A binder for this site faced a problem of mixed chemistry. The target, a Bacillaceae protein of the catechol 2,3-dioxygenase-like lactoylglutathione lyase family, presented strands and loops on which hydrophobic side chains lay among amides and charged groups, many of them acidic. The starting design, a helical minibinder of 81 residues, had to cover the nonpolar surface without leaving those polar groups poorly partnered.

Target sequence: MIKIGAVFIPVIDVEKSIEWYKDKLELEHVGTWPENTGADFYFKTERQYLTLVKVEKKQPMEFTANPKYQNPYFNFTTNDLEAYHKKLQNKGVDVTKIEDHGPIAGFDFYDLDGNKFGVIVDKDDYEKR

Starting binder: MREEIEELLKELLETAQKIAAHGEWLAFELFIHFMKEIEYIEEKMRKAKTDEELKEIIEHAKETVEKAKKALKGFEEKAAQ

Computed backbone of the complex, before any changes:
Amino acid sequence: MIKIGAVFIPVIDVEKSIEWYKDKLELEHVGTWPENTGADFYFKTERQYLTLVKVEKKQPMEFTANPKYQNPYFNFTTNDLEAYHKKLQNKGVDVTKIEDHGPIAGFDFYDLDGNKFGVIVDKDDYEKR
Amino acid sequence: MREEIEELLKELLETAQKIAAHGEWLAFELFIHFMKEIEYIEEKMRKAKTDEELKEIIEHAKETVEKAKKALKGFEEKAAQ
């Protein structure tokens, strides 16, 4: 039996990114690697890590399945998409507009290094089940 | 009535496949959502014992197909911009 234990995020400036992730995403910083070469954030309820790793050049976490669109590798979920979108916007985070496709709605945001993340809500469907 | 449900599921699958072909992560999430809807509708059809139950399944399947078509139109319009 396995589950996701950690994700690794490439960043140029670990110290600036620590402050960004603490402030903008309100993640729990649990450790900084020697010589500021990385940092760990912990999701207590899920027992998972988001780990920043220092890199020399920007290496955005993205892939293409459509040459006109860069996809994030993963997304975060939220119970209130509009409230979270506004929260990030108010904190000066680079966010896209909310795309509402009926059962699913979401938006993207970017960190200091251009790493792309999605935020999604599933609006629904369990009301009838 | 079961044949109508099967035709609606085929249409739903085809529509969901067109959504996924847009190659965007929200389109992938919609595809996953509609695959779960297909599985749900198939389970309901297997358990259905009355014509009333089958009629309810037909109405849900029709509603789901319309949601999928609306979502597809949204991606098509976005791509045209």
């Amino acid at each position: 039996m396995i589950k996701i234990g950690a994700v690794f995020i490439p960043v140029i400036d670990v110290e600036k990114s620590i402050e960004w992730y603490k402030d903008k995403l309100e993640l729990e910083h649990v450790g900084t690697w020697p010589e500021n070469t990385g940092a760990d954030f912990y999701f207590k309820t899920e027992r998972q890590y988001l780990t920043l790793v220092k890199v020399e050049k920007k290496q955005p976490m993205e892939f293409t399945a459509n040459p006109k669109y860069q996809n994030p590798y993963f997304n975060f979920t939220t119970n209130d998409l509009e409230a979270y979108h506004k929260k990030l916007q108010n904190k000066g985070v680079d966010v896209t507009k909310i795309e509402d496709h009926g059962p699913i709605a979401g938006f993207d945001f970017y960190d200091l290094d251009g790493n792309k993340f999605g935020v999604i809500v599933d609006k629904d469907d369990y009301e009838k089940r | 009535m079961r044949e109508e449900i099967e035709e609606l599921l085929k249409e739903l699958l085809e529509t969901a496949q067109k959504i996924a072909a847009h190659g965007e992560w929200l389109a992938f999430e919609l595809f996953i959502h509609f695959m779960k809807e297909i599985e749900y509708i198939e389970e309901k059809m297997r358990k259905a014992k009355t014509d009333e139950e089958l009629k309810e399944i037909i109405e849900h399947a029709k509603e789901t197909v319309e949601k999928a078509k609306k979502a597809l139109k949204g991606f098509e319009e976005k791509a045209a911009q």

The binder's second helix made most of the contact, helped by the preceding loop and the flanking helices. A script chose the replacements, applying each set to the best design so far, the incumbent. All structures were computed, and every change in binding reflects how a structure prediction model rated the variant's interface, not a measurement.

## Variant 1: an acid, an amide and a ring

E24L+E29N+Y40F came out behind the starting design in the prediction. The binder's loop residue E24 had rested against the target's Y69, near the like charge of E99. Leucine removed that repulsion but lay against the target's N66 instead. On the second helix, N29 kept glutamate's hydrogen bond to the target's N75 and its contact with I120, while F40 met the target's R129 as tyrosine had. The binder's W25 and H33 even gained partners, so the contacts offered no clear explanation for the setback.

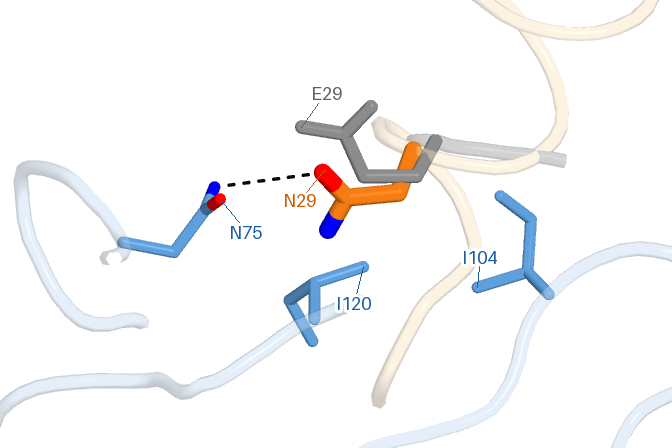
E29N is shown near the target's N75, I104 and I120, with the old side chain gray, the new one orange and target residues blue. Each close-up shows one of several predicted models, with close polar atoms joined by dashes; the text goes by what most predictions agree on, which may be fewer bonds.

## Variant 2: charge reversal and longer reach

E24K+L26M+Y40W was predicted to bind better than the starting design. K24 stayed against the target's Y69 and turned the repulsion with E99 into a salt bridge. M26 retained leucine's contacts with the target's E99, H101 and G106 and also reached I104 and F107, as a longer, flexible side chain can. W40 still lay against the target's R129.

Elsewhere, the binder's H33 and H60 gained hydrogen bonds to the target's D122 and R129, respectively, while W25 exchanged the target's Y69 for side-chain contact with N71. Better charge pairing and fuller packing were both plausible causes, though neither was isolated. All three replacements passed into the new incumbent.

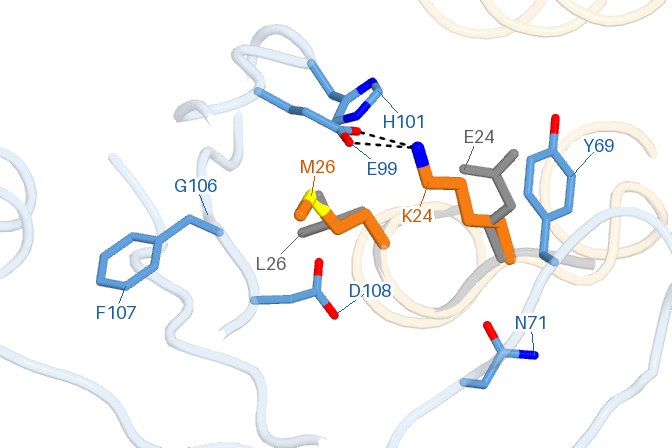
L26M and E24K are shown among the target's Y69, E99, H101, G106 and F107.

## Variant 3: the second and third helices

E29F+K36P+F75T fell far behind the incumbent, and the model could not place it reliably on the target. Phenylalanine could not reproduce the hydrogen bond from the binder's E29 to the target's N75, and threonine offered less surface than F75 had laid against the target's H101. The binder's K36 had no consistent partner, but proline lacks a backbone amide hydrogen and may have distorted the main binding helix.

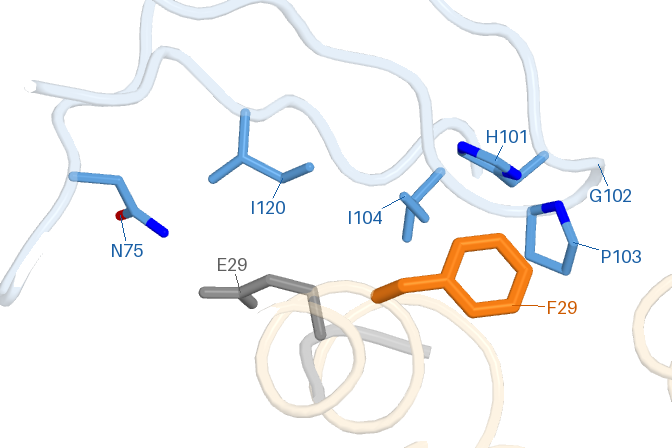
E29F, overlaid on the earlier design's pose, is shown near the target's N75, I104 and I120.

## Variant 4: shorter side chains

With K24D+W25S+L30A, the modelled interaction became much weaker. The binder's W25 had spread over the target's N71, P72, N75, D108, G118 and I120 and formed a hydrogen bond with D108. Serine kept only the contact and backbone hydrogen bond with N71. L30 had covered the target's H101, P103 and I104, of which alanine reached just I104, and D24 gave up the salt bridge to the target's E99. The loss of so much buried surface was a likely cause.

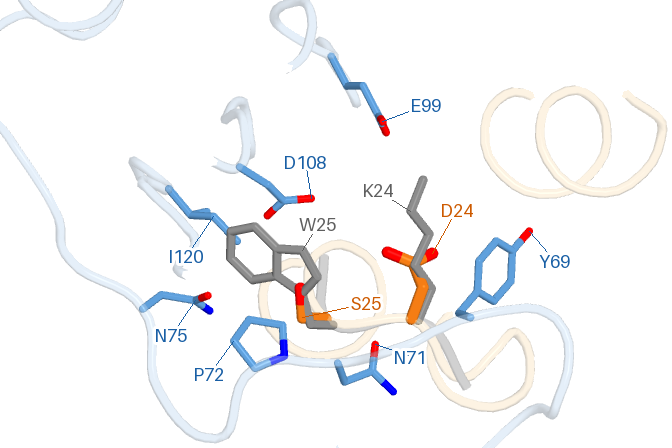
W25S and K24D are shown with the target's Y69, N71, P72, E99, D108 and I120.

## Variant 5: two changes of charge

K24E+F75R was predicted to diminish binding sharply. E24 still touched the target's Y69 but could not pair with E99. On the third helix, R75 made a hydrogen bond to the target's H101 in place of phenylalanine's packing. The binder's W25 also lost its hydrogen bond to the target's D108 and its contact with G118, suggesting a disturbance that spread beyond the replaced residues.

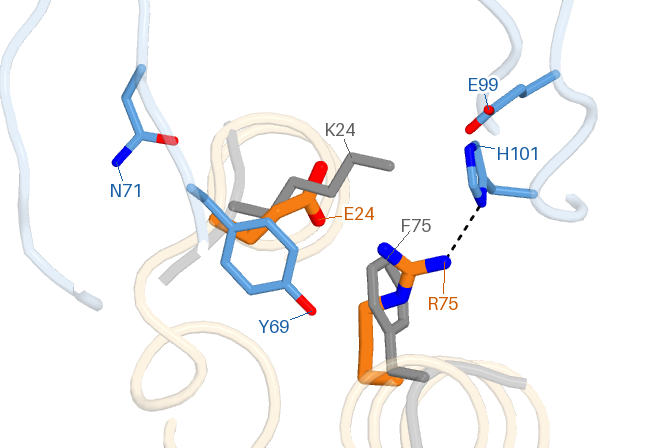
K24E and F75R are shown beside the target's Y69, N71, E99 and H101.

## Variant 6: added bulk

E37Y+A71T was expected to hurt greatly and yielded no dependable model of the complex. The binder's E37 had occupied a mixed environment, forming a salt bridge with the target's R129 while lying near the acidic D124. Tyrosine exchanged that charge for a bulky ring. The binder's A71 had only grazed the target's H101, and threonine, branched and less suited to a helix, may have fitted poorly there. Either replacement could have been responsible.

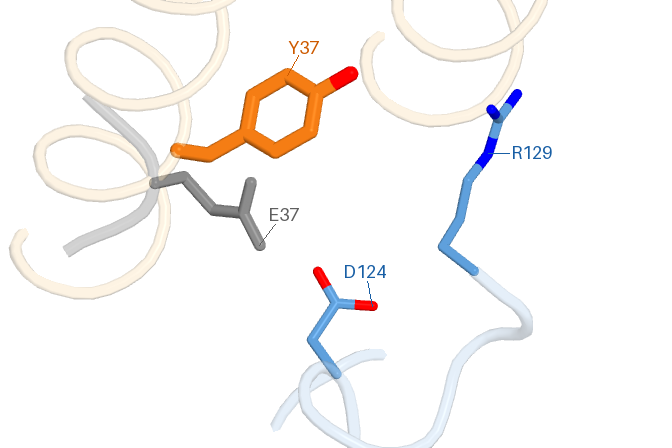
E37Y is shown with the target's D124 and R129.

## Variant 7: along the second helix

F28E+E37P came out far behind in the prediction, with its position on the target unresolved. The binder's F28 had packed against the target's F63, and glutamate put a charge in place of that aromatic pairing. Proline at 37 removed the group that had paired with the target's R129 and probably strained the helix as well.

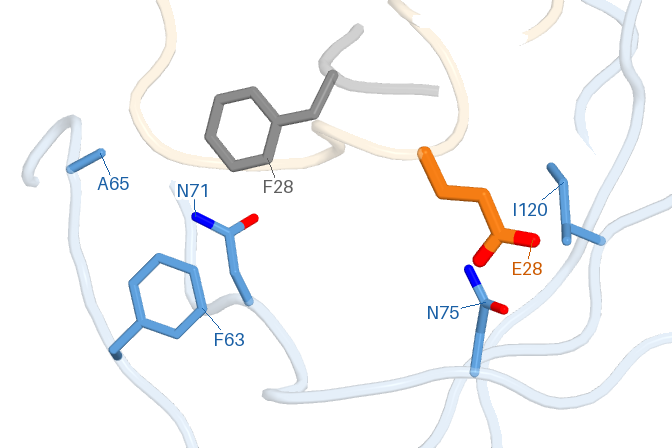
F28E, superimposed on the earlier design's pose, is shown near the target's F63, A65 and N71.

## Variant 8: the loop and the helix beyond

G23K+F28M+K36I was predicted to bind far worse, and no trustworthy binding arrangement emerged. The binder's G23 had made a backbone hydrogen bond to the target's N71. Glycine can adopt conformations that are costly for other residues, so lysine may have reshaped the loop. M28 lacked the ring that had met the target's F63, and I36 introduced a branched side chain at a position with no regular partner.

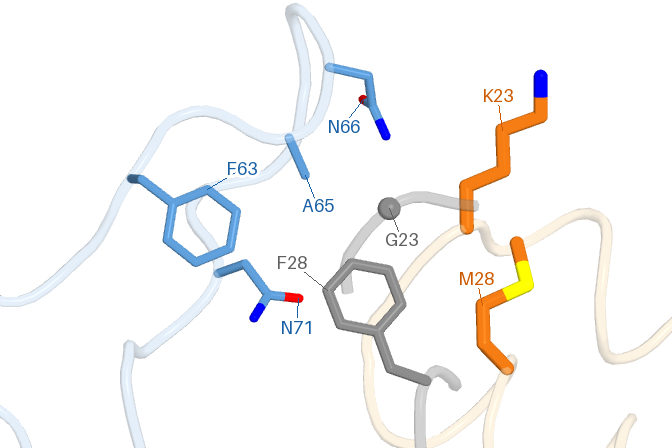
G23K and F28M are shown near the target's F63, A65, N66 and N71.

## Variant 9: serine and alanine with glutamine

For K24Q+W25S+L30A, the modelled interaction was much weaker than the incumbent's. Q24 touched the target's Y69 without forming a salt bridge. S25 kept the backbone hydrogen bond to the target's N71 and found another to N75, but tryptophan's broad packing was gone, and A30 scarcely reached the target's I104. Since variant 4 had fared similarly with an acid at 24, the shared pair W25S+L30A was the likelier cause, although its members were not separated.

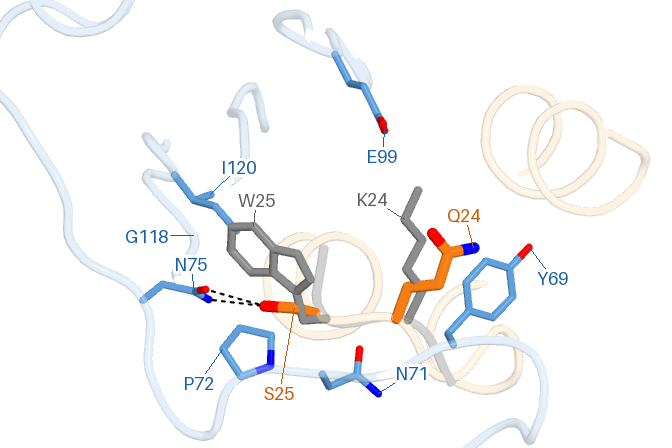
W25S and K24Q are shown among the target's Y69, N71, P72, N75, E99 and I120.

## Variant 10: three charged positions

E29A+K36L+K78R left predicted binding essentially unchanged. A29 lost the hydrogen bond to the target's N75 and only brushed I120. L36, like lysine, found no lasting partner, and R78 remained at the fringe, near the target's K68 and H101. The N75 hydrogen bond thus appeared dispensable, which made its loss an unlikely explanation for variant 3. The incumbent was retained.

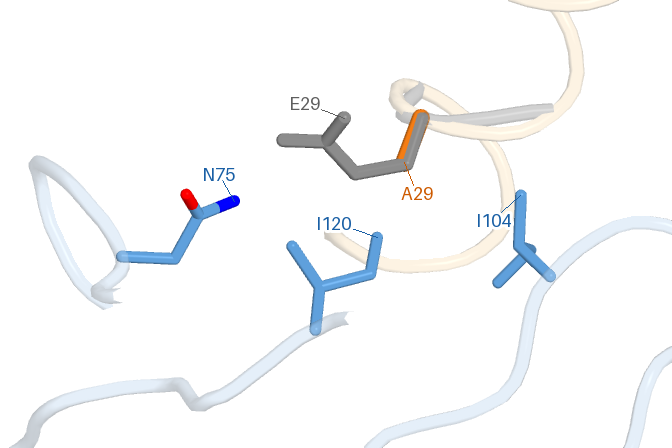
E29A is shown with the target's N75, I104 and I120.

## Variant 11: around the target's P103

L30N+H33D+K67S was expected to hurt binding severely, and the model settled on no credible complex. The binder's L30, H33 and K67 had all touched the target's P103. Asparagine put a polar amide where leucine had covered that proline and the neighbouring I104, and serine shortened the side chain at 67. H33 had also hydrogen-bonded to the target's D122 and lain against D124, so aspartate would probably have been repelled there.

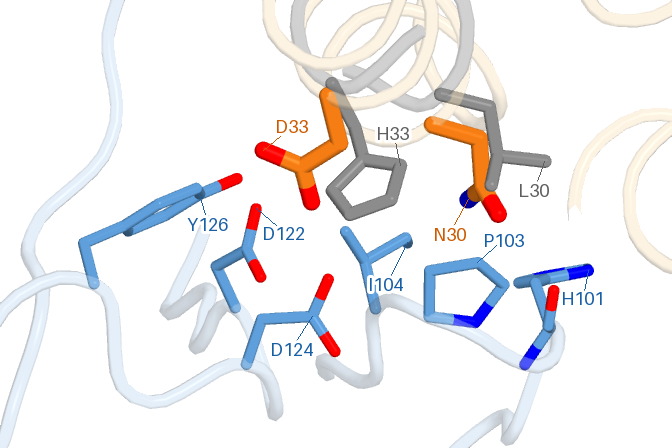
H33D and L30N, laid onto the earlier design's pose, are shown with the target's H101, P103, I104, D122 and D124.

## Variant 12: glutamine, leucine and tryptophan

L30Q+F34L+H60W finished far behind the incumbent in the prediction. Q30 touched the target's I104 but no longer H101 or P103. L34 failed to maintain phenylalanine's contact with P103, and the binder's K67 lost it too. W60 lay against the target's R129 without histidine's hydrogen bond. Uncovering the target's proline, whose nonpolar ring suits a hydrophobic partner, may have accounted for much of the decline.

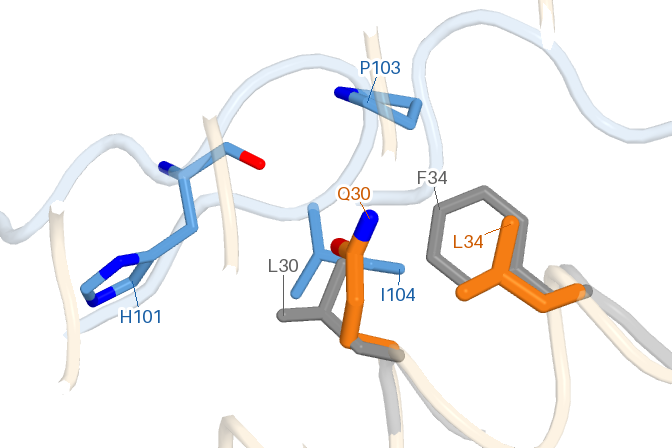
L30Q and F34L are shown facing the target's H101, P103 and I104.

## Variant 13: position 30 and the third helix

L30D+A71V+A79R was predicted to bind much worse, and its docking was too uncertain to interpret. Aspartate at leucine's site would have been costly to bury against the target's P103 and I104. The binder's A71 and A79 had made only glancing contact with the target's H101 and K68, respectively. Valine may have crowded the first site, and arginine could have brought like charges together at the second.

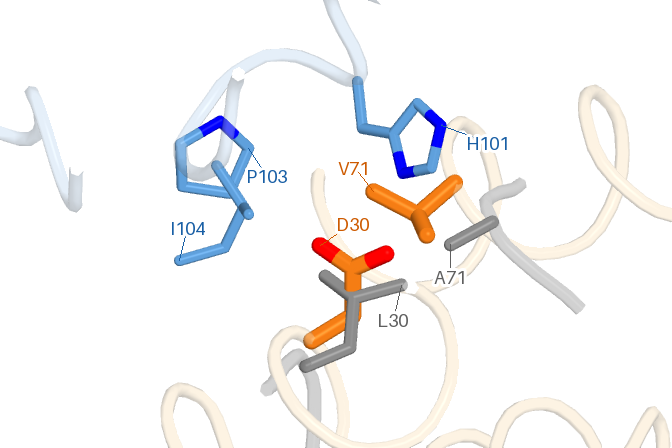
L30D and A71V are shown near the target's H101, P103 and I104.

## Variant 14: methionine and proline

L30M+A71P greatly weakened the modelled interaction. M30 preserved leucine's contacts with the target's H101, P103 and I104, and P71 skimmed H101 as alanine had. Apart from the binder's M26 losing the target's I104 and E29 gaining it, little changed, so the contacts did not explain so large a drop. Proline may have destabilized the third helix, but methionine was not cleared.

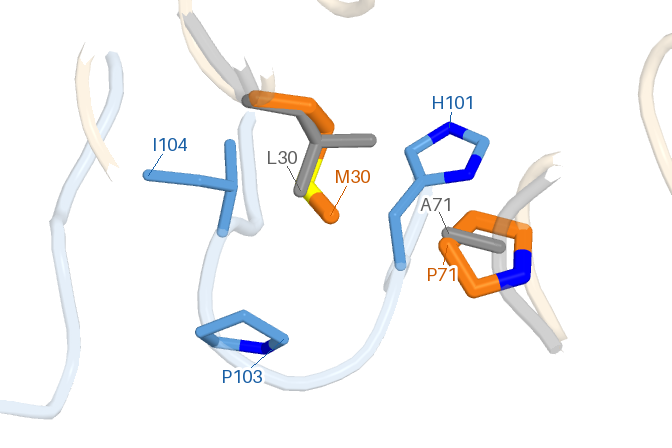
L30M and A71P are shown beside the target's H101, P103 and I104.

## Variant 15: an acid and a larger ring

K24E+F75W came out about level with the incumbent in the prediction and did not displace it. E24 kept the target's Y69 but lost the salt bridge to E99, while W75 packed against the target's H101 as phenylalanine had. Variant 5 had differed only in carrying arginine at 75 and had fared far worse, which pointed to a preference for an aromatic ring there. The salt bridge seemed nonessential, unless tryptophan had compensated for its loss.

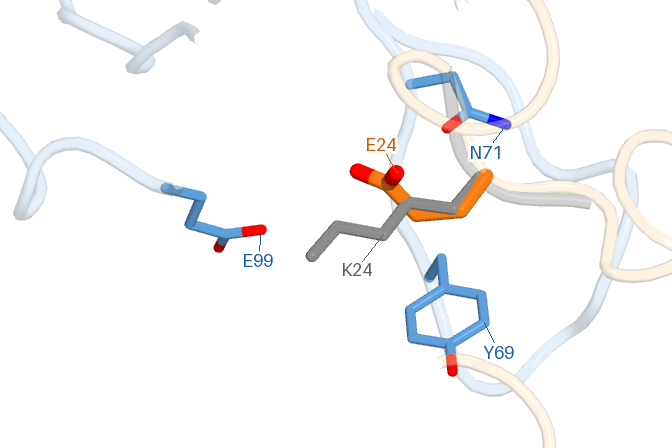
K24E is shown with the target's Y69, N71 and E99.

## Variant 16: two glutamates

E29Q+E37S was predicted to boost binding. Q29 stayed against the target's I120 without the hydrogen bond to N75. S37 surrendered the salt bridge to the target's R129, but also escaped the like charge of D124 and made contact with Y126. The binder's H33 reached Y126 too, and its previously unpartnered K36 engaged the target's D125 and E127. Meanwhile, the binder's H60 lost its hydrogen bond to R129, and K67 drew away from the target's P103.

Shedding negative charge may have let the helix settle against this acidic stretch, with serine fitting where tyrosine or proline might not have. Neither replacement was tested alone, and both entered the new incumbent.

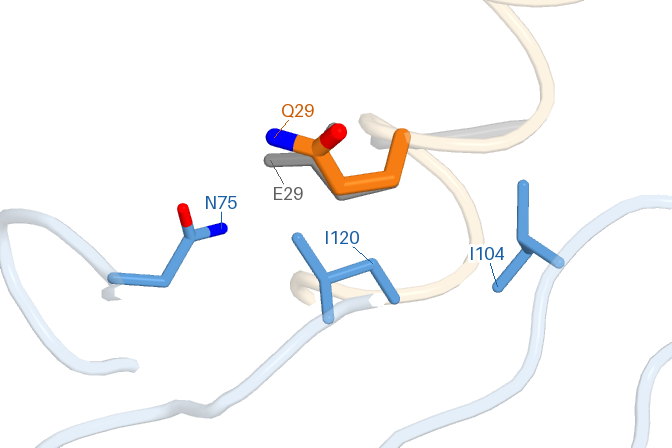
E29Q is shown near the target's N75, I104 and I120.

## Variant 17: the face of the third helix

T64L+K67E was expected to hurt substantially, and the model lost confidence in where the binder sat. The binder's T64 had lightly touched the target's Y126, and K67 had just reached the target's P103 and D124. Glutamate may have restored repulsion beside the acidic stretch, or leucine may have crowded the tyrosine. Such faint contacts left the cause uncertain.

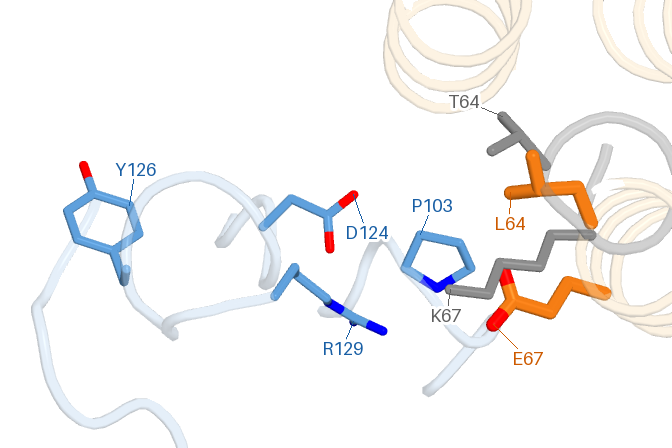
K67E and T64L are shown with the target's P103, D124, Y126 and R129.

## What the site favored

The best design was variant 16, which carried E24K+L26M+E29Q+E37S+Y40W. Its interface was modelled with confidence, and it was predicted to bind better than the starting design.

Final binder: MREEIEELLKELLETAQKIAAHGKWMAFQLFIHFMKSIEWIEEKMRKAKTDEELKEIIEHAKETVEKAKKALKGFEEKAAQ

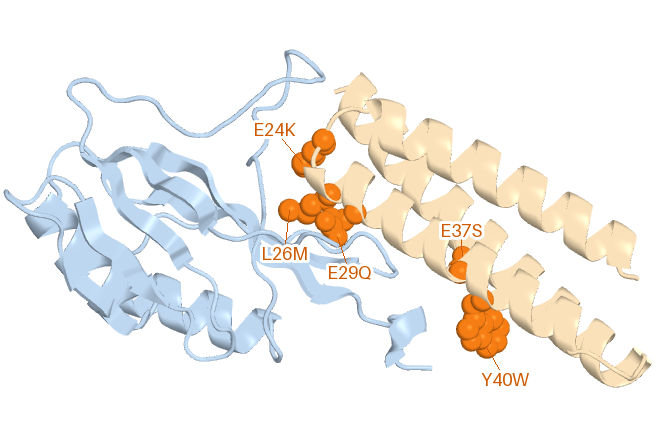
The final complex is shown with the target pale blue, the binder pale orange and the side chains that differ from the start as orange spheres.

The predictions favored a hydrophobic centre, although the combined replacements left individual contributions uncertain. The binder's W25 covered the target's surface around P72, G118 and I120 and hydrogen-bonded to D108, while flexible M26 reached I104 and F107. L30 and F34 covered the target's P103, F28 paired with the target's F63, and an aromatic ring at binder position 75 met the target's H101. Glycine at binder position 23 kept a backbone hydrogen bond to the target's N71.

Around that centre, the predictions favored side chains compatible with the target's acids: K24 near E99, H33 beside D122, and K36 by D125 and E127. Neutral Q29 and small, neutral S37 suited the binder's second helix, with S37, W40 and H60 gathered around the target's Y126. The predictions disfavored variants that shrank the central side chains or made them polar, placed acids at binder positions 33 or 67, replaced the binder's A71 with larger residues, or put proline inside a helix.